Engineer: The target is a DUF1904 domain-containing protein from Oceanisphaera, and the site is mostly helical.

Target sequence: MPHLRFRGLSRVIVKEISKTLVTTLAPVVDSPENHFVLEFIPAEFVYDGLNVAGQPLVEVLWFSRPQALQDQVAELITQALRAHLEPEQNICVIFTPLTGQQYYENGQHYG

Starting nanobody, numbered sequentially along its chain: QVQLQESGGGLVQPGGSLRLSCAASGTISRISVLGWYRQAPGKERELVASITPSGSPYYAESVEGRFTISRDNVKNTLYLQMNSLKPEDTAMYYCRDYFDQSWGQGTQVTVSS

Here is the predicted structure of the unmutated complex.
């Protein structure tokens, strides 16, 4: 069920990392590969009334795991993105935990 | 395909220590997580510990504080240091390369009084 939402990245980069990222993450999360959803989200970043350079940002919506596993997932996502970005660019990974009762598929929740 | 071979299992008394090794016959992917699993008779294979390429470990609650996972990326070797062993640690221990989805053949650990 993990949903990964990518902002502040080019479509090309997101497509490229999608080739291996799920294979890498699935055993760590202990979730089938076909439960992963990857979304590319075009976004504009703003500051002080101006458009500014996009910040690489990955939002992970998932059924939560222990902190040590979350740390491993954050590392793996960061490493996958770093290979396509400049060394000085900050890469942000944000986790949003869900309960099974909050996630519906075909009108039924997983709680 | 990476071929994995575990070693270091054996018979040990409660409270004892063992160090497991897992040697890879090929180059482990630089992005691969490596893990130790175990399977006791009549039970499902369970995760014991895993370690990222950077050395960030995860431990199952049952072994936290007693076991230490490490990896040597130069030698392509995964280790599990097992201290304060208990009879419930008795199992066949397997190493896994997550990226390649490959498993070793296993090494038996038996903890008995």
């Amino acid at each position: 069920m993990p949903h990964l939402r990518f902002r502040g990245l080019s479509r090309v980069i997101v497509k490229e990392i999608s080739k291996t990222l799920v294979t890498t993450l699935a055993p760590v999360v202990d979730s089938p590969e076909n439960h992963f959803v990857l979304e590319f989200i075009p976004a504009e970043f703003v500051y002080d009334g101006l458009n500014v350079a996009g910040q690489p940002l990955v939002e992970v919506l998932w059924f939560s795991r222990p902190q040590a596993l979350q740390d491993q997932v954050a590392e793996l996502i960061t490493q996958a993105l770093r290979a396509h970005l400049e060394p000085e660019q900050n890469i942000c990974v944000i986790f949003t935990p869900l309960t099974g009762q909050q996630y519906y598929e075909n009108g039924q929740h997983y709680g | 395909q990476v071929q994995l071979q575990e070693s270091g299992g054996g018979l040990v008394q409660p409270g004892g220590s063992l160090r497991l090794s897992c040697a890879a016959s090929g180059t482990i992917s630089r992005i691969s997580v490596l893990g130790w699993y175990r399977q006791a008779p009549g039970k499902e294979r369970e995760l014991v510990a895993s370690i990222t390429p950077s050395g960030s470990p995860y431990y199952a609650e049952s072994v936290e504080g007693r076991f230490t996972i490490s990896r040597d990326n130069v030698k392509n070797t995964l280790y599990l240091q097992m201290n304060s062993l208990k009879p419930e640690d008795t199992a066949m221990y397997y190493c896994r390369d997550y990226f390649d989805q490959s498993w070793g053949q296993g090494t038996q650990v038996t903890v008995s009084s």

Analyst: Every structure and effect here is computed by comparing predicted complexes, not measured. Initially, the nanobody's CDR2 hydrogen-bonds to target Q72 and E75, while its V33, Y58 and Y98 cover largely nonpolar surface.

Engineer: Would a first step of I51T and S54E in CDR2 beat the starting design?

Analyst: Probably not; it falls far short, with no reliable pose. S54 hydrogen-bonds to target E75, so glutamate there may bring charge repulsion, though I51T could contribute.

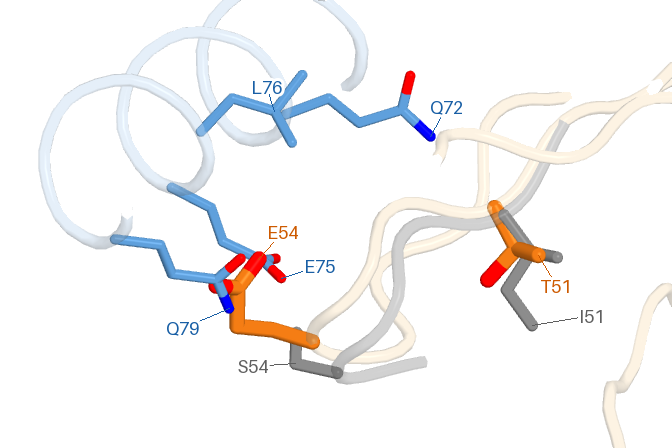
S54E and I51T are overlaid on the earlier pose near target Q72 and E75, with old side chains gray, new ones orange and target residues blue. The close-ups each come from a single predicted structure, whose polar contacts are dashed; only those that persist from model to model count as bonds in the text.

Engineer: Is I31L with S56N worth synthesizing, going by its predicted binding?

Analyst: Likely yes, and it becomes the incumbent. In CDR1, I31 only grazes target L76, whereas leucine rests against target Q79. N56 keeps the backbone hydrogen bond to target Q72 and adds one to E75, plausibly because its amide reaches farther.

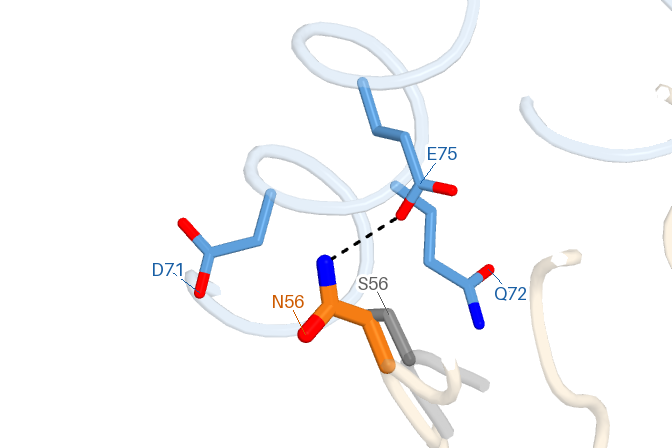
S56N is shown beside target D71, Q72 and E75.

Engineer: Is the effect of L31K, Y58F and Y98G on computed affinity positive, negative or null?

Analyst: Strongly negative in the prediction, with no dependable placement. Glycine removes the CDR3 ring covering target P27 and V28, a plausible cost, but the new charge at binder position 31 and lost hydroxyl at 58 may also matter.

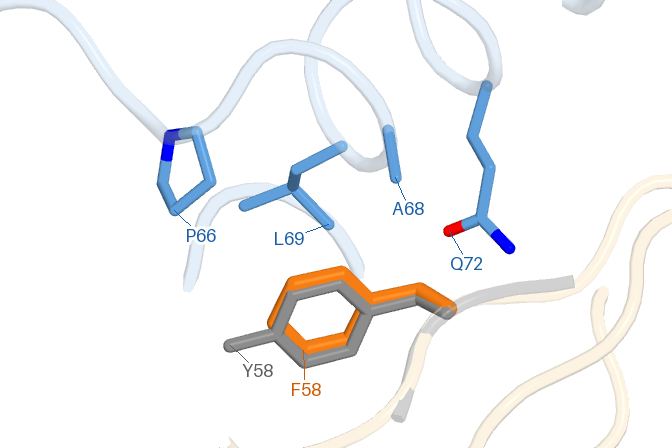
Y58F appears with target P66, A68 and L69.

Engineer: What happens to modelled binding with L31Y and Y98R?

Analyst: It likely drops sharply, and the pose is uncertain. Charged arginine may suit target P27 and V28 poorly, and tyrosine may be too bulky beside target Q79.

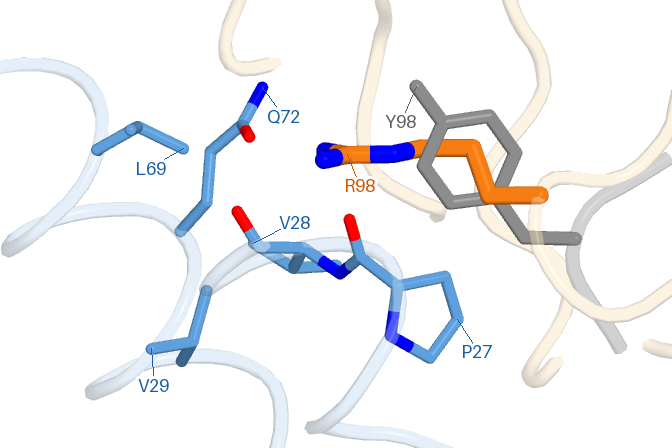
Y98R is overlaid on the earlier pose near target P27 and V28.

Engineer: How is binding expected to shift, if at all, with P53G and N56S?

Analyst: It shifts far downward in the model, leaving no trustworthy pose. CDR2's P53 only skims the target, while N56S removes the amide bonded to target E75. This step cannot separate their effects.

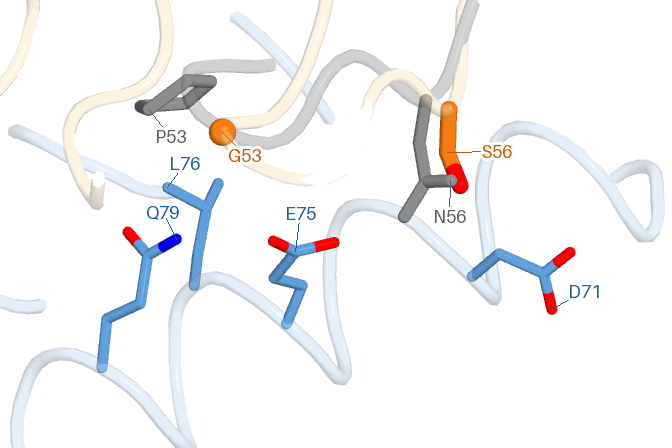
N56S and P53G are drawn with target E75, L76 and Q79.

Engineer: If built, would R30S, S54G and F99L beat the incumbent?

Analyst: Most likely, yes, and all three carry forward. The contacts don't explain why. Binder position 30 has no steady contact either way, 99 still brushes target T24, and G54 keeps the backbone bond to target E75 while losing serine's side-chain bond.

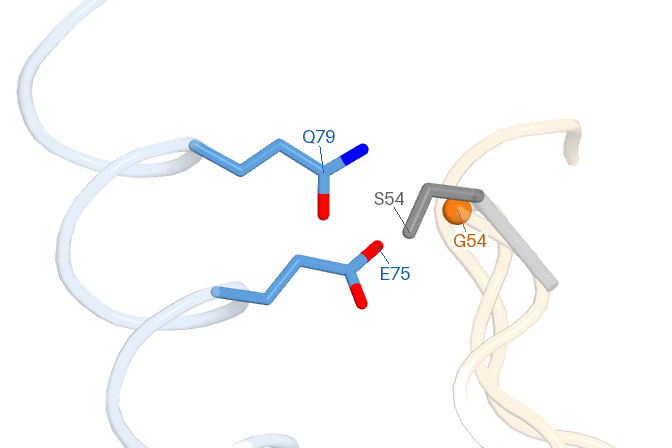
S54G is shown beside target E75 and Q79.

Engineer: Is V33S with P53N worth making?

Analyst: No, it is predicted to bind far worse, and no clear pose emerges. CDR1's V33 sits against target V28 and L76, greasy partners that likely suit serine poorly. Replacing the proline may also alter CDR2.

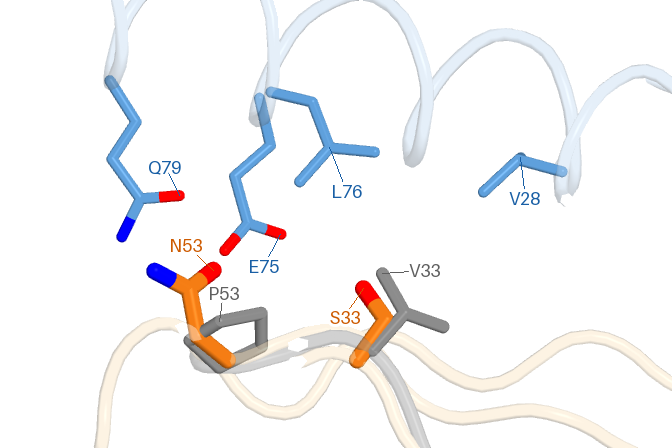
V33S and P53N are overlaid on the earlier pose near target V28, E75 and L76.

Engineer: Are S50P, N56D and P57A together positive, negative or null for predicted affinity?

Analyst: Heavily negative in the model, with the placement unresolved. S50 bonds to target Q72 through backbone and side chain, and proline has neither a backbone NH nor a hydroxyl. D56 may also repel target E75.

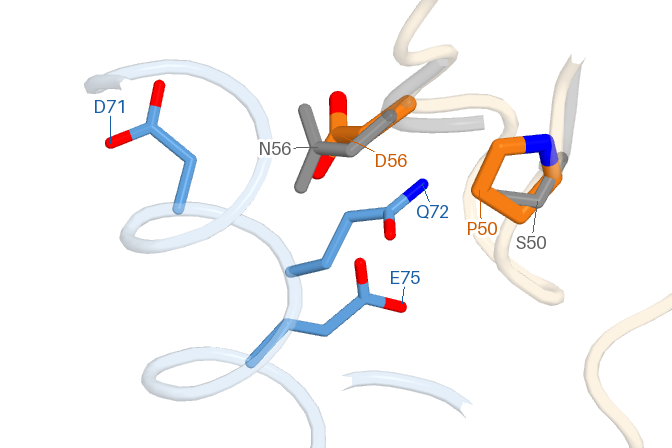
N56D and S50P are overlaid on the earlier pose near target D71, Q72 and E75.

Engineer: What happens with P57A alone?

Analyst: Binding is expected to stay put, so the incumbent keeps P57. Either residue just grazes target A68 and Q72, which points to S50P, N56D or both for the previous loss.

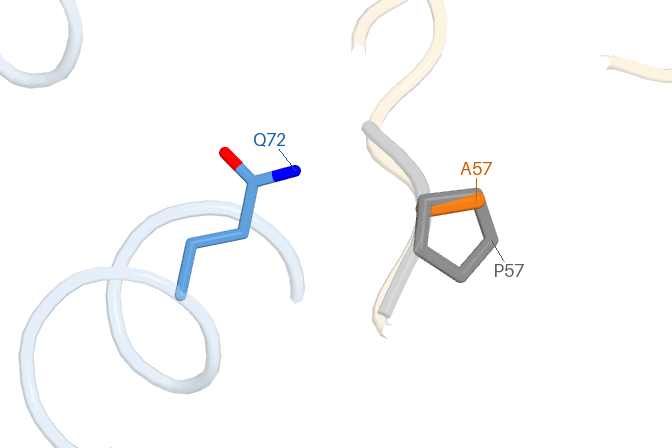
P57A appears beside target Q72.

Engineer: Can you tell me how modelled binding shifts, if at all, with P53G alone?

Analyst: Predicted binding shifts upward, making this the incumbent. Proline skims target E75, L76 and Q79, and glycine only E75, but packing appears elsewhere: binder V33 meets target T24, and CDR3's R96 and Q101 meet target P27 and T23, respectively. A more flexible loop may let the nanobody settle closer. The earlier loss with N56S therefore seems due to that change or the combination.

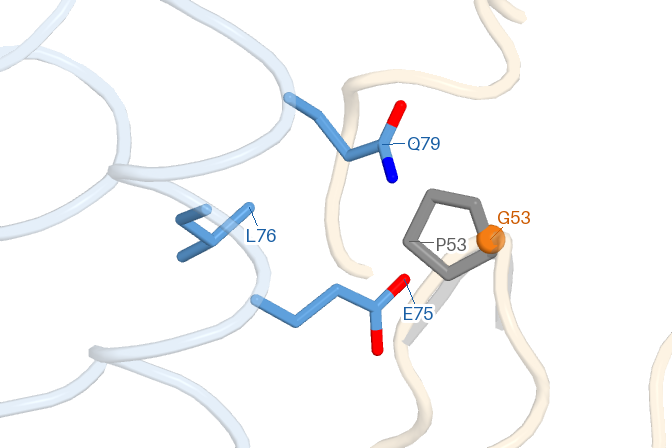
P53G is drawn with target E75, L76 and Q79.

Engineer: Would G54E, R96V and Q101T be expected to outbind this incumbent?

Analyst: Probably not; the variant falls far short and lacks a credible pose. Glutamate again sits near target E75, and the shorter valine and threonine may not reach target P27 and T23.

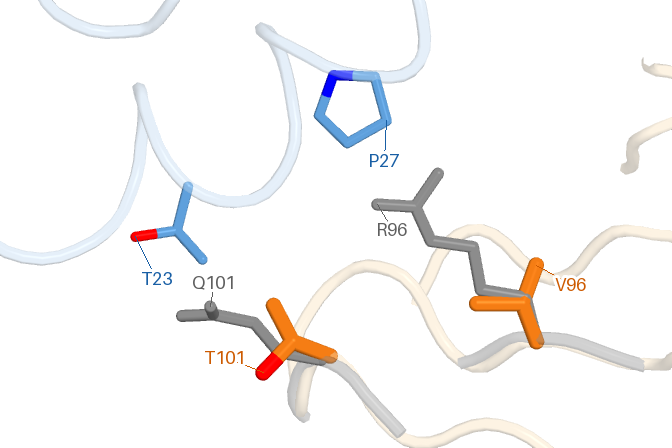
Q101T and R96V are overlaid on the earlier pose near target T23 and P27.

Engineer: Does N56G with Y58K merit synthesis?

Analyst: No, its computed binding is much worse, with no settled pose. It gives up both the amide bonded to target E75 and the CDR2 ring lying on target A68 and L69. Either loss could matter.

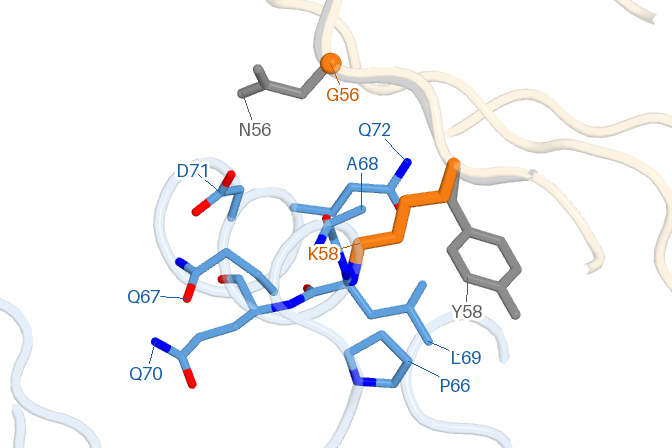
Y58K and N56G are overlaid on the earlier pose near target A68, L69 and Q72.

Engineer: Is the effect of V33T and Y58H positive, negative or null?

Analyst: The expected effect is strongly negative, and the placement is doubtful. Threonine keeps valine's shape but brings a hydroxyl toward target V28 and L76, while histidine offers target A68 and L69 a smaller, more polar ring. Both patches may prefer nonpolar cover.

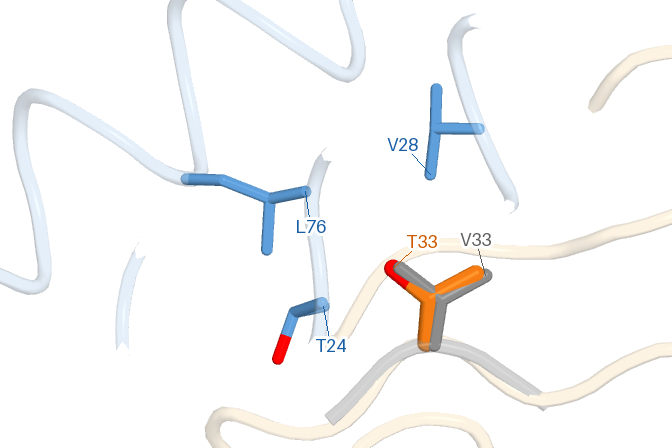
V33T is overlaid on the earlier pose near target T24, V28 and L76.

Engineer: What becomes of predicted binding with L99Y and Q101Y in CDR3?

Analyst: It likely goes far down. In the incumbent, L99 lies against target T20 and T23, and Q101 against T23. The tyrosines merely brush target T24 and P27, and binder V33 and R96 lose their packing on those same residues. The bulky rings may push this edge away.

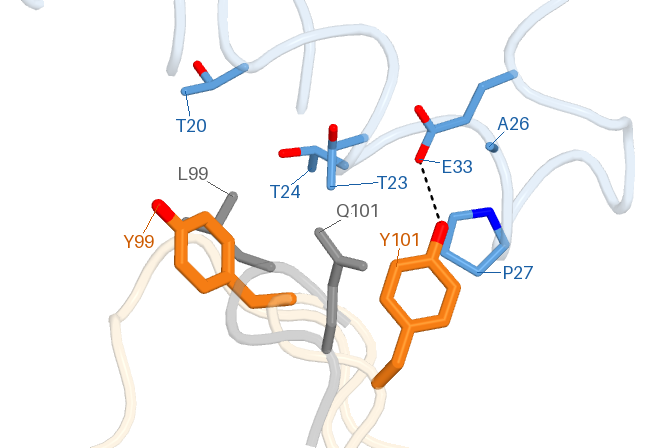
L99Y and Q101Y appear with target T20, T23, T24 and P27.

Engineer: Which way, if any, do L31S, T52V and G53S shift modelled binding?

Analyst: Far downward, by prediction, with no reliable pose. Valine lacks the hydroxyl that T52 can offer target E75, S31 has less surface for target Q79, and S53 may restrict the loop.

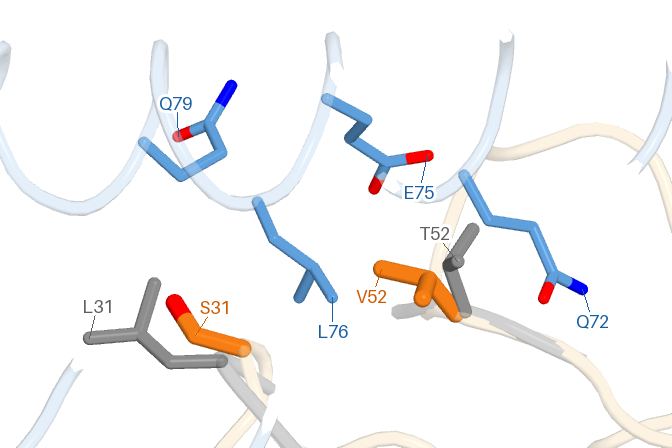
L31S and T52V are overlaid on the earlier pose near target Q72, E75 and Q79.

Engineer: Would restoring two serines, G54S and N56S, beat the incumbent?

Analyst: Probably not; it falls short. Both backbone bonds persist, and binder position 54 regains a hydrogen bond to target E75 as 56 loses one. Where that bond comes from may matter, or glycine may suit the turn better.

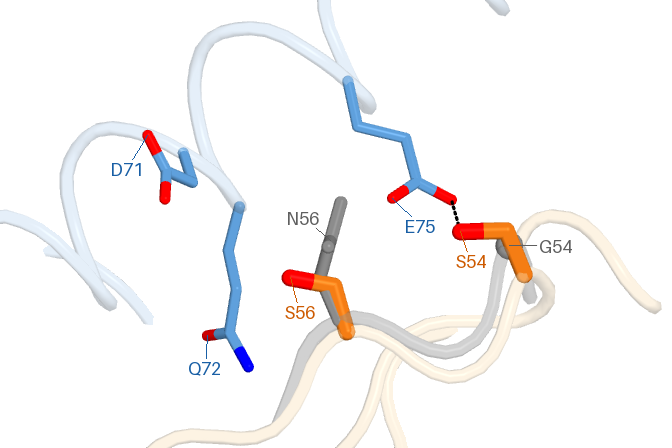
N56S and G54S are shown with target D71, Q72 and E75.

Engineer: Is I51L with G53S worth building?

Analyst: No, it is expected to bind far worse, and its pose is unclear. I51 and G53 hardly touch target Q72 and E75, so contacts explain little. Altered CDR2 shape is one possibility.

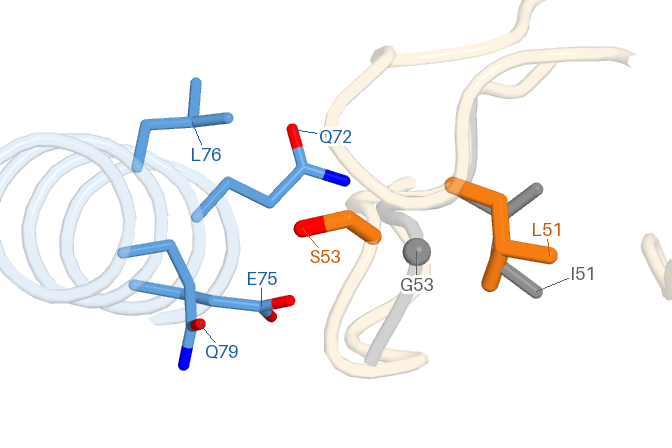
G53S and I51L are overlaid on the earlier pose near target Q72 and E75.

Engineer: Which design is best overall?

Analyst: The one carrying R30S, I31L, P53G, S54G, S56N and F99L. It is predicted to bind far better than the start, with a confidently modelled interface.

Final sequence: QVQLQESGGGLVQPGGSLRLSCAASGTISSLSVLGWYRQAPGKERELVASITGGGNPYYAESVEGRFTISRDNVKNTLYLQMNSLKPEDTAMYYCRDYLDQSWGQGTQVTVSS

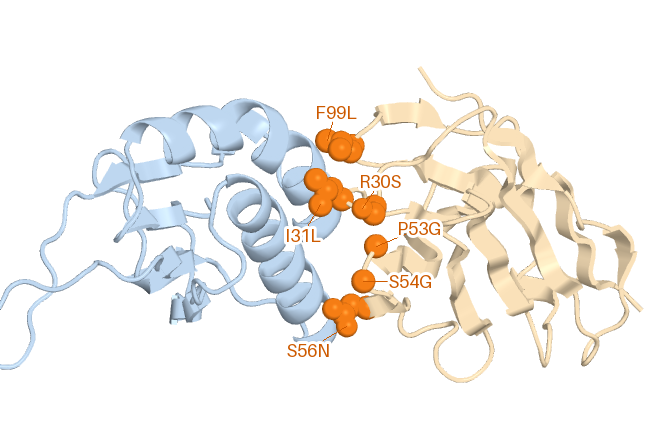
The final complex shows the target in pale blue and the binder in pale orange, with changed side chains as orange spheres.

Engineer: What does this target want from a binder?

Analyst: The predictions favor neutral hydrogen-bonding side chains at binder S50, T52 and N56, facing target Q72 and E75, with glycine at binder 53 and perhaps 54. Around these they favor nonpolar or aromatic cover: L31 on target Q79, V33 on target T24, V28 and L76, Y58 on target A68 and L69, and Y98 on target T24, P27 and V28. The binder's flexible R96, L99 and Q101 line the target helix from T20 to P27.

They disfavor acids near target E75, small or polar replacements on the nonpolar patches, and paired tyrosines at binder 99 and 101. Among the gains only P53G is isolated, so the other preferences are inferred from grouped changes.